The target is an archaeal protein containing an ArnR1-like winged helix-turn-helix domain, and the binder is a nanobody of 115 residues.

Target sequence: MMTDWDNISFIVRNKNRRAVFEALENPKTPTNLSEELKINIGFVSNLLIELQERKMIECLSPNEKRNRFYKVTKEGKKIKQLIKKQLFK

Starting nanobody: QVQLQESGGGLVQPGGSLRLSCAASGSTISNYLVGWYRQPPGKQREWVATILSPSNIDYADSVKGRFAISRDNAKNTVYLQMNDLKPEDTAVYYCNAIRLDGESWGQGTQVTVSS

Computed backbone of the complex, before any changes:
């Protein structure tokens, strides 16, 4: 079981992972994220896999081959708020 | 606009120890998430350790049990104690400090582990 601190550390220690996680204020596809963040789409896809494995995000259309939208989970939203609290103080 | 300066690197034999320091100026380090990263020769920079508080510390698997990160708020400094050093620990070590929407990096300090 990952603690809140484990998830915060995981997300913030990699700049691109943090950027992807923060950009998901609303559901987005890997292409949306790649274009918005100027990050290679292969790197974005790997970051999404890692975040999904941690249950920080989920795929809204897991059976689609294209236009797969990802959104932040309830747990991911909690972690977003904790990141703001910890890094803002 | 915190500024960071690493020190404590050098040449050490395998099995030896070094303590790296990351001295902060311009702001208090206690409000930052501070990390150590390293870049081995010819490789990508990799994460080593992160500290937010004495109870919120994390390490890369490759250094667990050998490295210890700590923070001295009175000296505005973060340390990385490196024990049982191995040739694969050879790298330029960087500290960074992260706050909401901002991060700062030091210039790096070279650690070389060689007989």
């Amino acid at each position: 079981m990952m603690t809140d601190w484990d998830n915060i550390s995981f997300i913030v220690r990699n700049k691109n992972r943090r950027a992807v996680f923060e950009a998901l204020e609303n559901p987005k596809t890997p292409t949306n994220l790649s274009e918005e963040l100027k990050i290679n789409i292969g790197f974005v896809s790997n970051l999404l896999i890692e975040l999904q494995e941690r249950k920080m995000i989920e795929c809204l259309s897991p059976n689609e081959k294209r236009n797969r939208f990802y959104k932040v989970t309830k747990e991911g939203k909690k972690i977003k708020q904790l990141i703001k609290k910890q890094l803002f103080k | 606009q915190v500024q960071l300066q690493e020190s404590g690197g050098g040449l050490v034999q395998p099995g030896g120890s070094l303590r790296l320091s990351c001295a902060a100026s311009g702001s208090t380090i206690s409000n930052y998430l501070v990390g150590w990263y390293r870049q081995p020769p010819g490789k990508q920079r990799e994460w080593v350790a992160t500290i937010l508080s004495p109870s919120n510390i994390d390490y890369a698997d490759s250094v667990k049990g050998r490295f210890a990160i700590s923070r001295d708020n009175a000296k505005n400094t973060v340390y990385l104690q490196m024990n049982d050093l191995k040739p694969e620990d050879t790298a330029v070590y960087y500290c960074n400090a992260i706050r909401l929407d901002g991060e700062s990096w030091g210039q790096g300090t070279q650690v070389t582990v060689s007989s």

The site lies on the target's helices, in the stretch from Trp5 to Glu22 and at Gln86 and Leu87, and continues into the loop residues Phe88 and Lys89. Numbering runs sequentially along each chain, without an antibody scheme. All structures and binding effects here are computed predictions, not measurements.

Each mutant is made from, and compared with, the best design so far, called the reference. At first this is the starting nanobody, which has no reliably modelled position on the target.

Is the mutant with I98P, L100F and D101T, all in the binder's CDR3 loop, worth pursuing for binding?

Prediction: No, it binds worse. Proline restricts the backbone, phenylalanine adds bulk and threonine removes a negative charge. Neither design docks convincingly, so contacts cannot explain the decline.

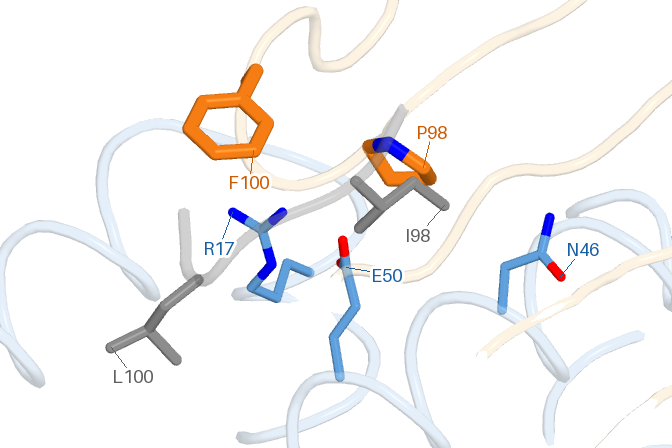
I98P and L100F near target Arg17, Asn46 and Glu50, with the old binder laid onto the new pose, old side chains gray, new ones orange and target residues blue. Throughout, dashed lines are the polar contacts of just the one model drawn; the text follows the consensus of the predictions, so the two can differ.

Hypothetically, would E103Y in CDR3 make this binder worse at binding the target or better?

Prediction: Worse. An acidic side chain gives way to a neutral aromatic one. The binder's placement is uncertain both before and after, leaving the cause open.

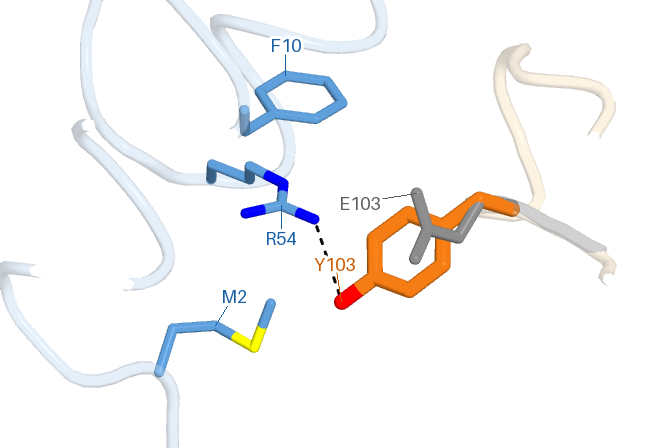
E103Y near target Met2, Phe10 and Arg54, with the old binder laid onto the new pose.

Does L100I in CDR3 weaken binding?

Prediction: Yes, it does. Isoleucine is as hydrophobic as leucine but branches closer to the backbone. There is still no dependable interface from which to read a reason.

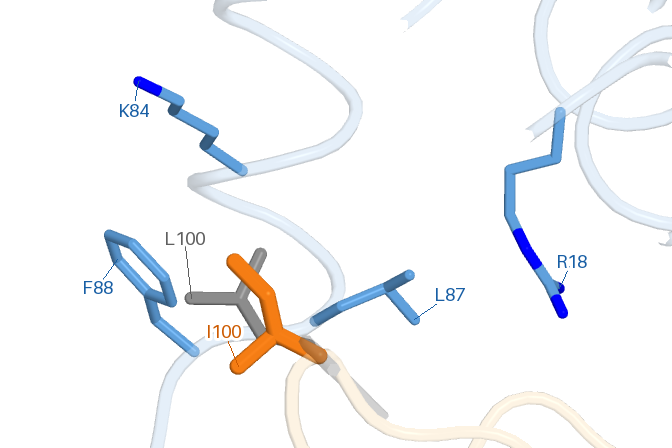
L100I with target Arg18, Lys84, Leu87 and Phe88.

Is R99L in CDR3 expected to be affinity-enhancing or affinity-reducing?

Prediction: Expected to be enhancing. A credible pose appears, in which the backbone of binder Leu99 hydrogen-bonds to target Arg18. This part of the target carries positive charges alongside hydrophobic residues, so leucine may suit it better than another arginine. The R99L mutant becomes the reference.

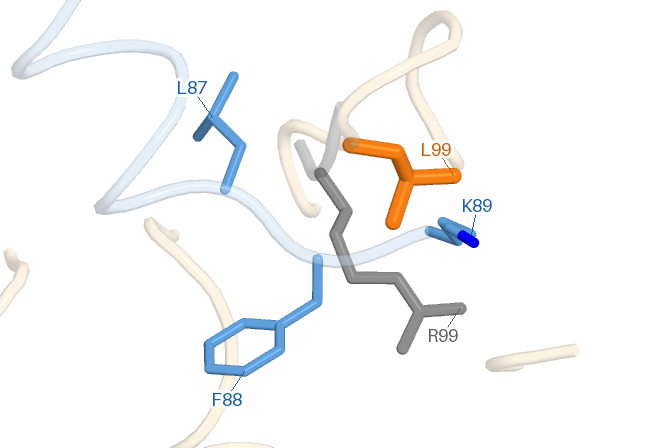
R99L with target Leu87, Phe88 and Lys89.

Is the CDR3 mutant combining L100G, D101F and E103Y worth pursuing for binding?

Prediction: No, it binds far worse, and the pose becomes unreliable. In the reference, binder Leu100 rests against target Lys84, Leu87 and Lys89, while its backbone hydrogen-bonds to Arg18 and to the backbone of Phe88. Binder Asp101 has no lasting partner, and Glu103 only grazes target Lys15. Losing the leucine's packing or the negative charges could each matter.

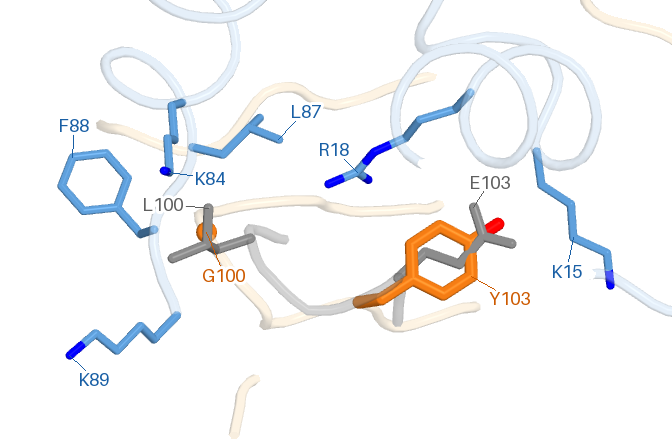
L100G and E103Y with target Lys15, Arg18, Lys84 and Leu87 to Lys89, the mutant laid onto the earlier pose.

Hypothetically, would L100G on its own make the binder worse at binding or better?

Prediction: Worse. The binder again loses its defined position. Glycine can still form backbone hydrogen bonds, but it has no side chain to lay against target Lys84, Leu87 and Lys89, and it loosens the loop. This reference apparently relies on the leucine for support.

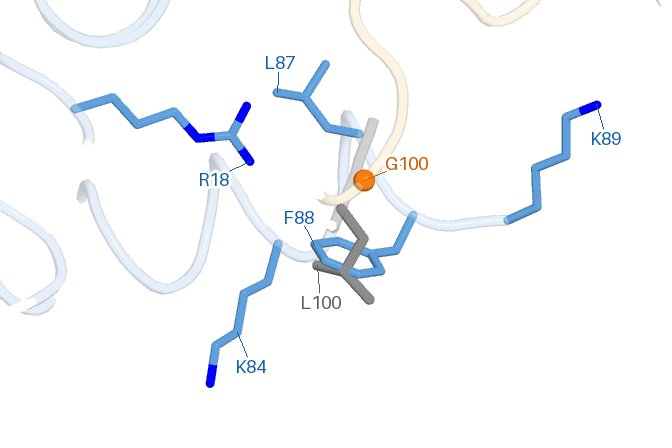
L100G with target Arg18, Lys84, Leu87, Phe88 and Lys89.

Does combining L33F in CDR1 with L100G and D101F in CDR3 weaken binding?

Prediction: No, it strengthens it greatly. Binder Leu33 contacts target Trp5, Val12 and Leu87; the larger Phe33 keeps these and reaches Ile8 and Gln86. Binder Phe101 lies against target Phe88, where the aspartate had no steady contact. Binder Gly100 gives up the leucine's packing but keeps the bond to target Arg18, and its backbone now pairs with Leu87 instead of Phe88. Binder Leu99 loses its own bond to Arg18.

The new rings plausibly cover more hydrophobic surface while glycine lets the loop adjust. No replacement can take sole credit, but L100G, unfavorable alone, is clearly acceptable in this company. All three join R99L in the reference.

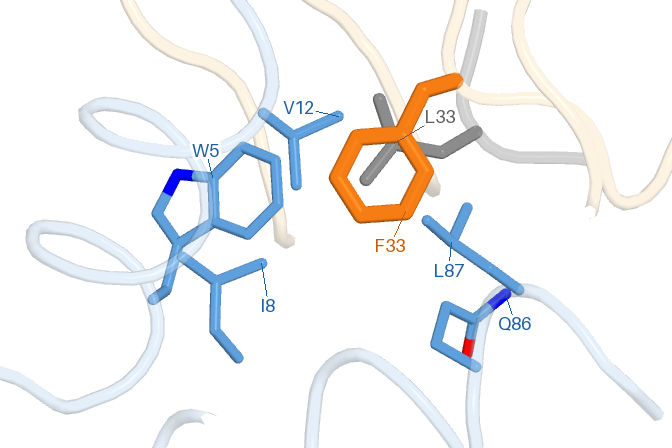
L33F with target Trp5, Ile8, Val12, Gln86 and Leu87.

Is E103Y, made on this new reference, expected to be affinity-enhancing or affinity-reducing?

Prediction: Expected to be strongly reducing. Binder Glu103 only brushes target Lys15, yet with tyrosine there the binder has no trustworthy placement. So light a contact hardly explains the size of the drop. Attraction between the glutamate and this basic patch may count for more than the contact suggests.

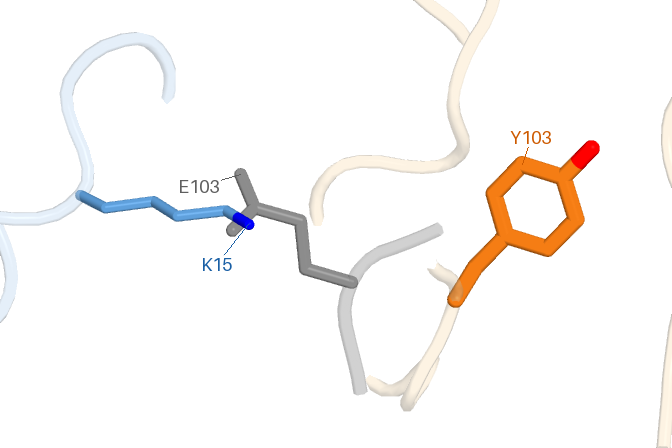
E103Y with target Lys15.

Is the mutant with F33S in CDR1 and E103K in CDR3 worth pursuing for binding?

Prediction: No, it binds far worse and no longer docks convincingly. Serine is too small and polar to replace the binder's ring against target Trp5, Ile8, Val12, Gln86 and Leu87. Lysine at binder position 103 would put a like charge near target Lys15. Either could be responsible.

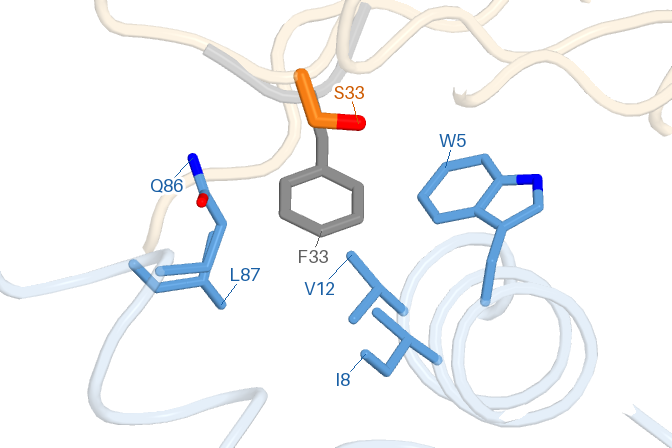
F33S with target Trp5, Ile8, Val12, Gln86 and Leu87, the mutant laid onto the earlier pose.

Hypothetically, would L52F and I57T in CDR2, together with G100A in CDR3, make binding worse or better?

Prediction: Much worse, with no dependable pose. In the reference, binder Leu52 sits against target Trp5 and Gln86, and Ile57 hydrogen-bonds to Trp5 through its backbone. Phenylalanine might crowd the leucine's space, and alanine might hinder the backbone shape with which binder Gly100 meets target Arg18 and Leu87. This mutant cannot separate the effects.

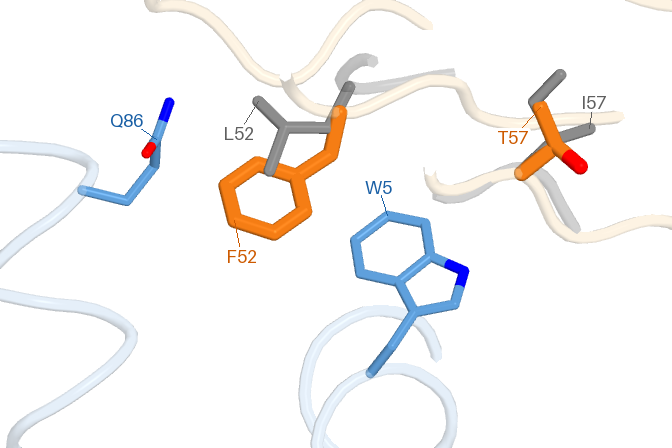
L52F and I57T with target Trp5 and Gln86.

Does I57T alone weaken binding?

Prediction: No, binding looks essentially unaffected. Binder Thr57 makes the same backbone hydrogen bond to target Trp5, an interaction that needs no particular side chain. Binder Phe33 gains contact with target Ser9 and loses Ile8 and Gln86. The previous mutant's drop therefore probably involves L52F, G100A or both. The reference keeps Ile57.

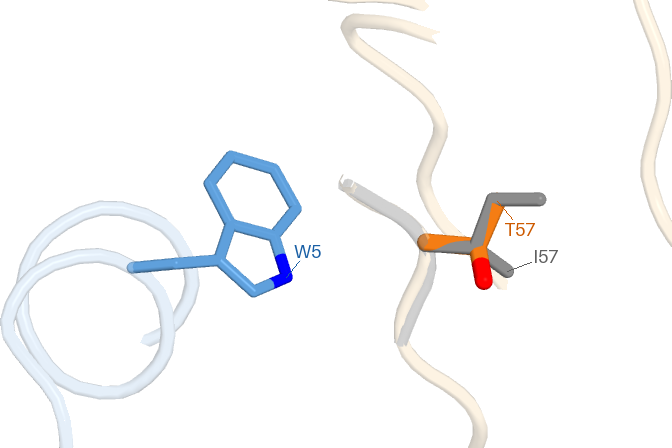
I57T with target Trp5.

Is F33M in CDR1 with G100Y in CDR3 expected to be affinity-enhancing or affinity-reducing?

Prediction: Expected to be strongly reducing, and the placement becomes uncertain. Methionine is hydrophobic but lacks the flat, rigid face that binder Phe33 presents around target Trp5, Val12 and Leu87. Tyrosine adds a large ring where the binder's backbone approaches target Arg18 and Leu87. Both are plausible causes, and neither is isolated.

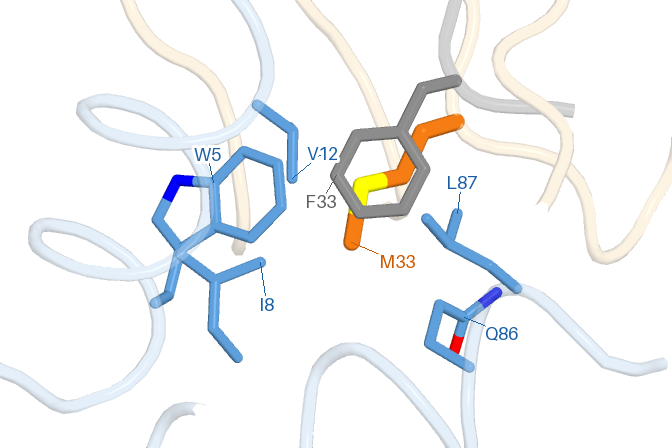
F33M with target Trp5, Ile8, Val12, Gln86 and Leu87.

Is the mutant carrying F33Y in CDR1, L52G in CDR2 and F101D in CDR3 worth pursuing for binding?

Prediction: No, it binds far worse, in a shifted pose. Binder Tyr33 keeps most of the phenylalanine's partners and adds a hydrogen bond to the backbone of target Leu82, but loses Leu87. Binder Gly52 merely skims target Trp5 and Phe88, where leucine sat against Trp5 and Gln86. Binder Asp101 loses the ring's contact with Phe88, and Gly100 no longer pairs with the backbone of target Leu87.

An unfavorable approach between binder Asp58 and target Asp6 also disappears. That relief and the new hydrogen bond apparently cannot make up for the lost packing and backbone pairing.

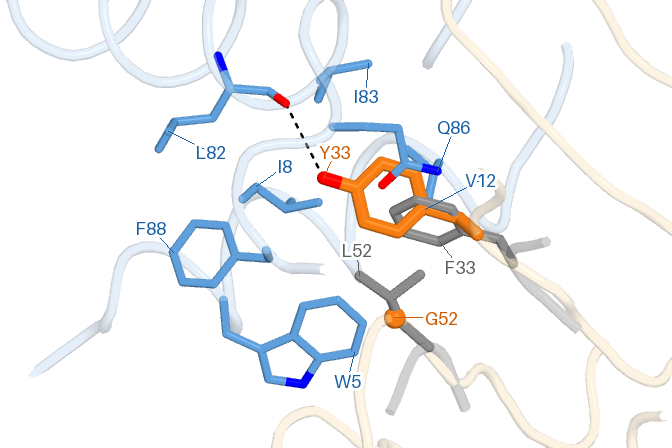
F33Y and L52G with target Trp5, Ile8, Val12, Leu82, Ile83, Gln86 and Phe88.

Hypothetically, would S30K in CDR1 with F101Y in CDR3 make binding worse or better?

Prediction: Better. Binder Tyr101 preserves the aromatic contact with target Phe88, and position 30 has no steady partner as either serine or lysine. Elsewhere, binder Asn31 now meets target Lys89, and Phe33 trades target Ile8 and Gln86 for Ser9 and Arg13. A small resettling may help, although the same move toward Ser9 brought no gain with I57T. The contacts do not reveal which replacement matters, and both enter the reference.

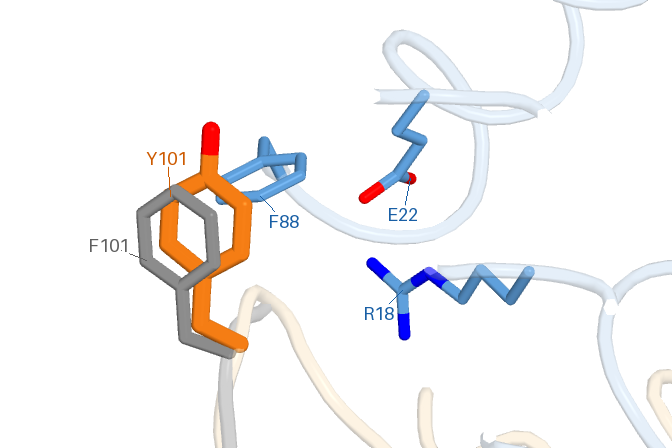
F101Y with target Arg18, Glu22 and Phe88.

Does the CDR3 combination G100F, Y101I and E103K weaken binding?

Prediction: Yes, severely, and no credible pose remains. In the reference, binder Glu103 forms a salt bridge with target Lys15, which lysine cannot make. Phenylalanine may obstruct the backbone bonds from binder position 100 to target Arg18 and Leu87, and isoleucine removes the ring that lay against Phe88. The share of each is unknown.

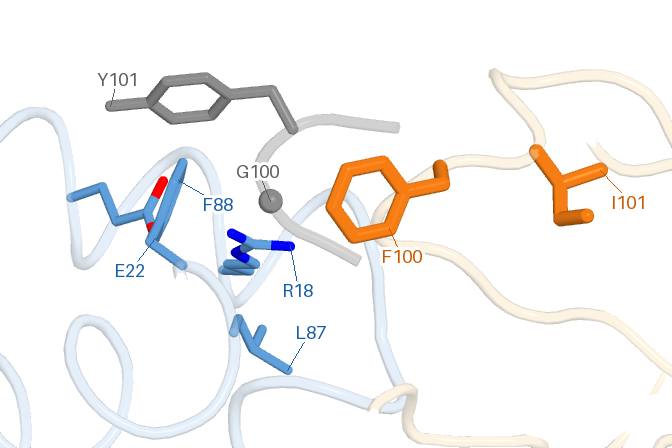
Y101I and G100F with target Arg18, Glu22, Leu87 and Phe88, the mutant laid onto the earlier pose.

Is D58T in CDR2, with L99F and Y101D in CDR3, expected to be affinity-enhancing or affinity-reducing?

Prediction: Expected to be reducing. Binder Thr58 keeps the aspartate's contacts with target Trp5 and Ser9, including the hydrogen bond to Ser9. It avoids the like charge of target Asp6 but forfeits a salt bridge with Arg13. Binder Phe99 has only glancing contact with target Leu87, which leucine lay against. Binder Asp101 still meets target Phe88, though without a ring, and Phe33 returns from target Ser9 and Arg13 to Ile8 and Gln86. The lost salt bridge and poorer hydrophobic fit may together outweigh the relieved repulsion.

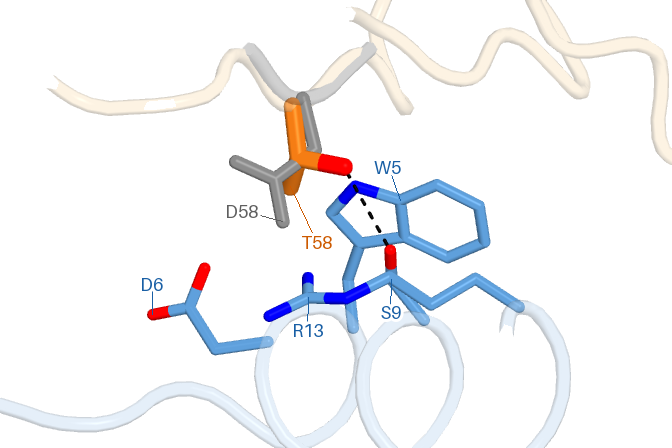
D58T with target Trp5, Asp6, Ser9 and Arg13.

The best design overall carries S30K, L33F, R99L, L100G and D101Y relative to the start. It is predicted to bind far better than the starting nanobody, with moderate confidence in the modelled interface.

Final sequence: QVQLQESGGGLVQPGGSLRLSCAASGSTIKNYFVGWYRQPPGKQREWVATILSPSNIDYADSVKGRFAISRDNAKNTVYLQMNDLKPEDTAVYYCNAILGYGESWGQGTQVTVSS

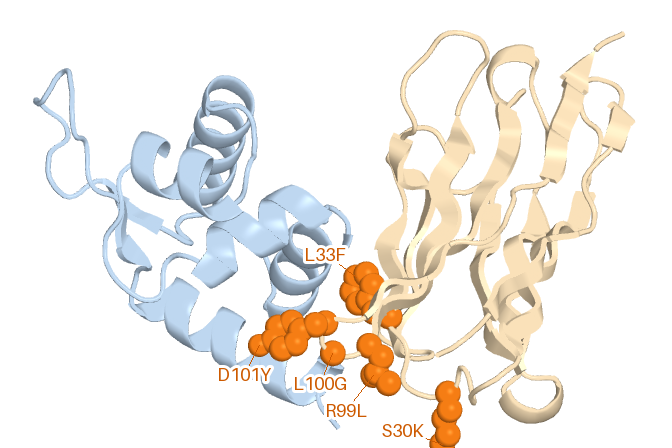
The final complex, with the target pale blue, the binder pale orange and side chains that differ from the start as orange spheres.

The predictions favor a binder that covers the target's hydrophobic surface around Trp5, Val12 and Leu87. Phenylalanine at binder position 33 spans these residues. Binder Thr50, Leu52 and Asn56 gather around Trp5, Ile98 meets Val12, and Leu99 meets Leu87. An aromatic ring at binder position 101 suits target Phe88.

Backbone hydrogen bonds add to this, from binder position 57, which accepts isoleucine or threonine, and from position 100, where glycine is favored only alongside the aromatic replacements. Acidic side chains complement the target's basic residues, with binder Asp58 pairing with Arg13 and Glu103 with Lys15. The binder's framework residues Tyr37 and Trp47 also engage target Arg13.

The predictions argue most directly against arginine at binder position 99 and tyrosine in place of Glu103. With less certainty, since these changes come only in combinations, they also disfavor lysine at 103, replacing Phe33, Leu52 or Asp58, enlarging Leu99 or Gly100, and removing the ring at 101.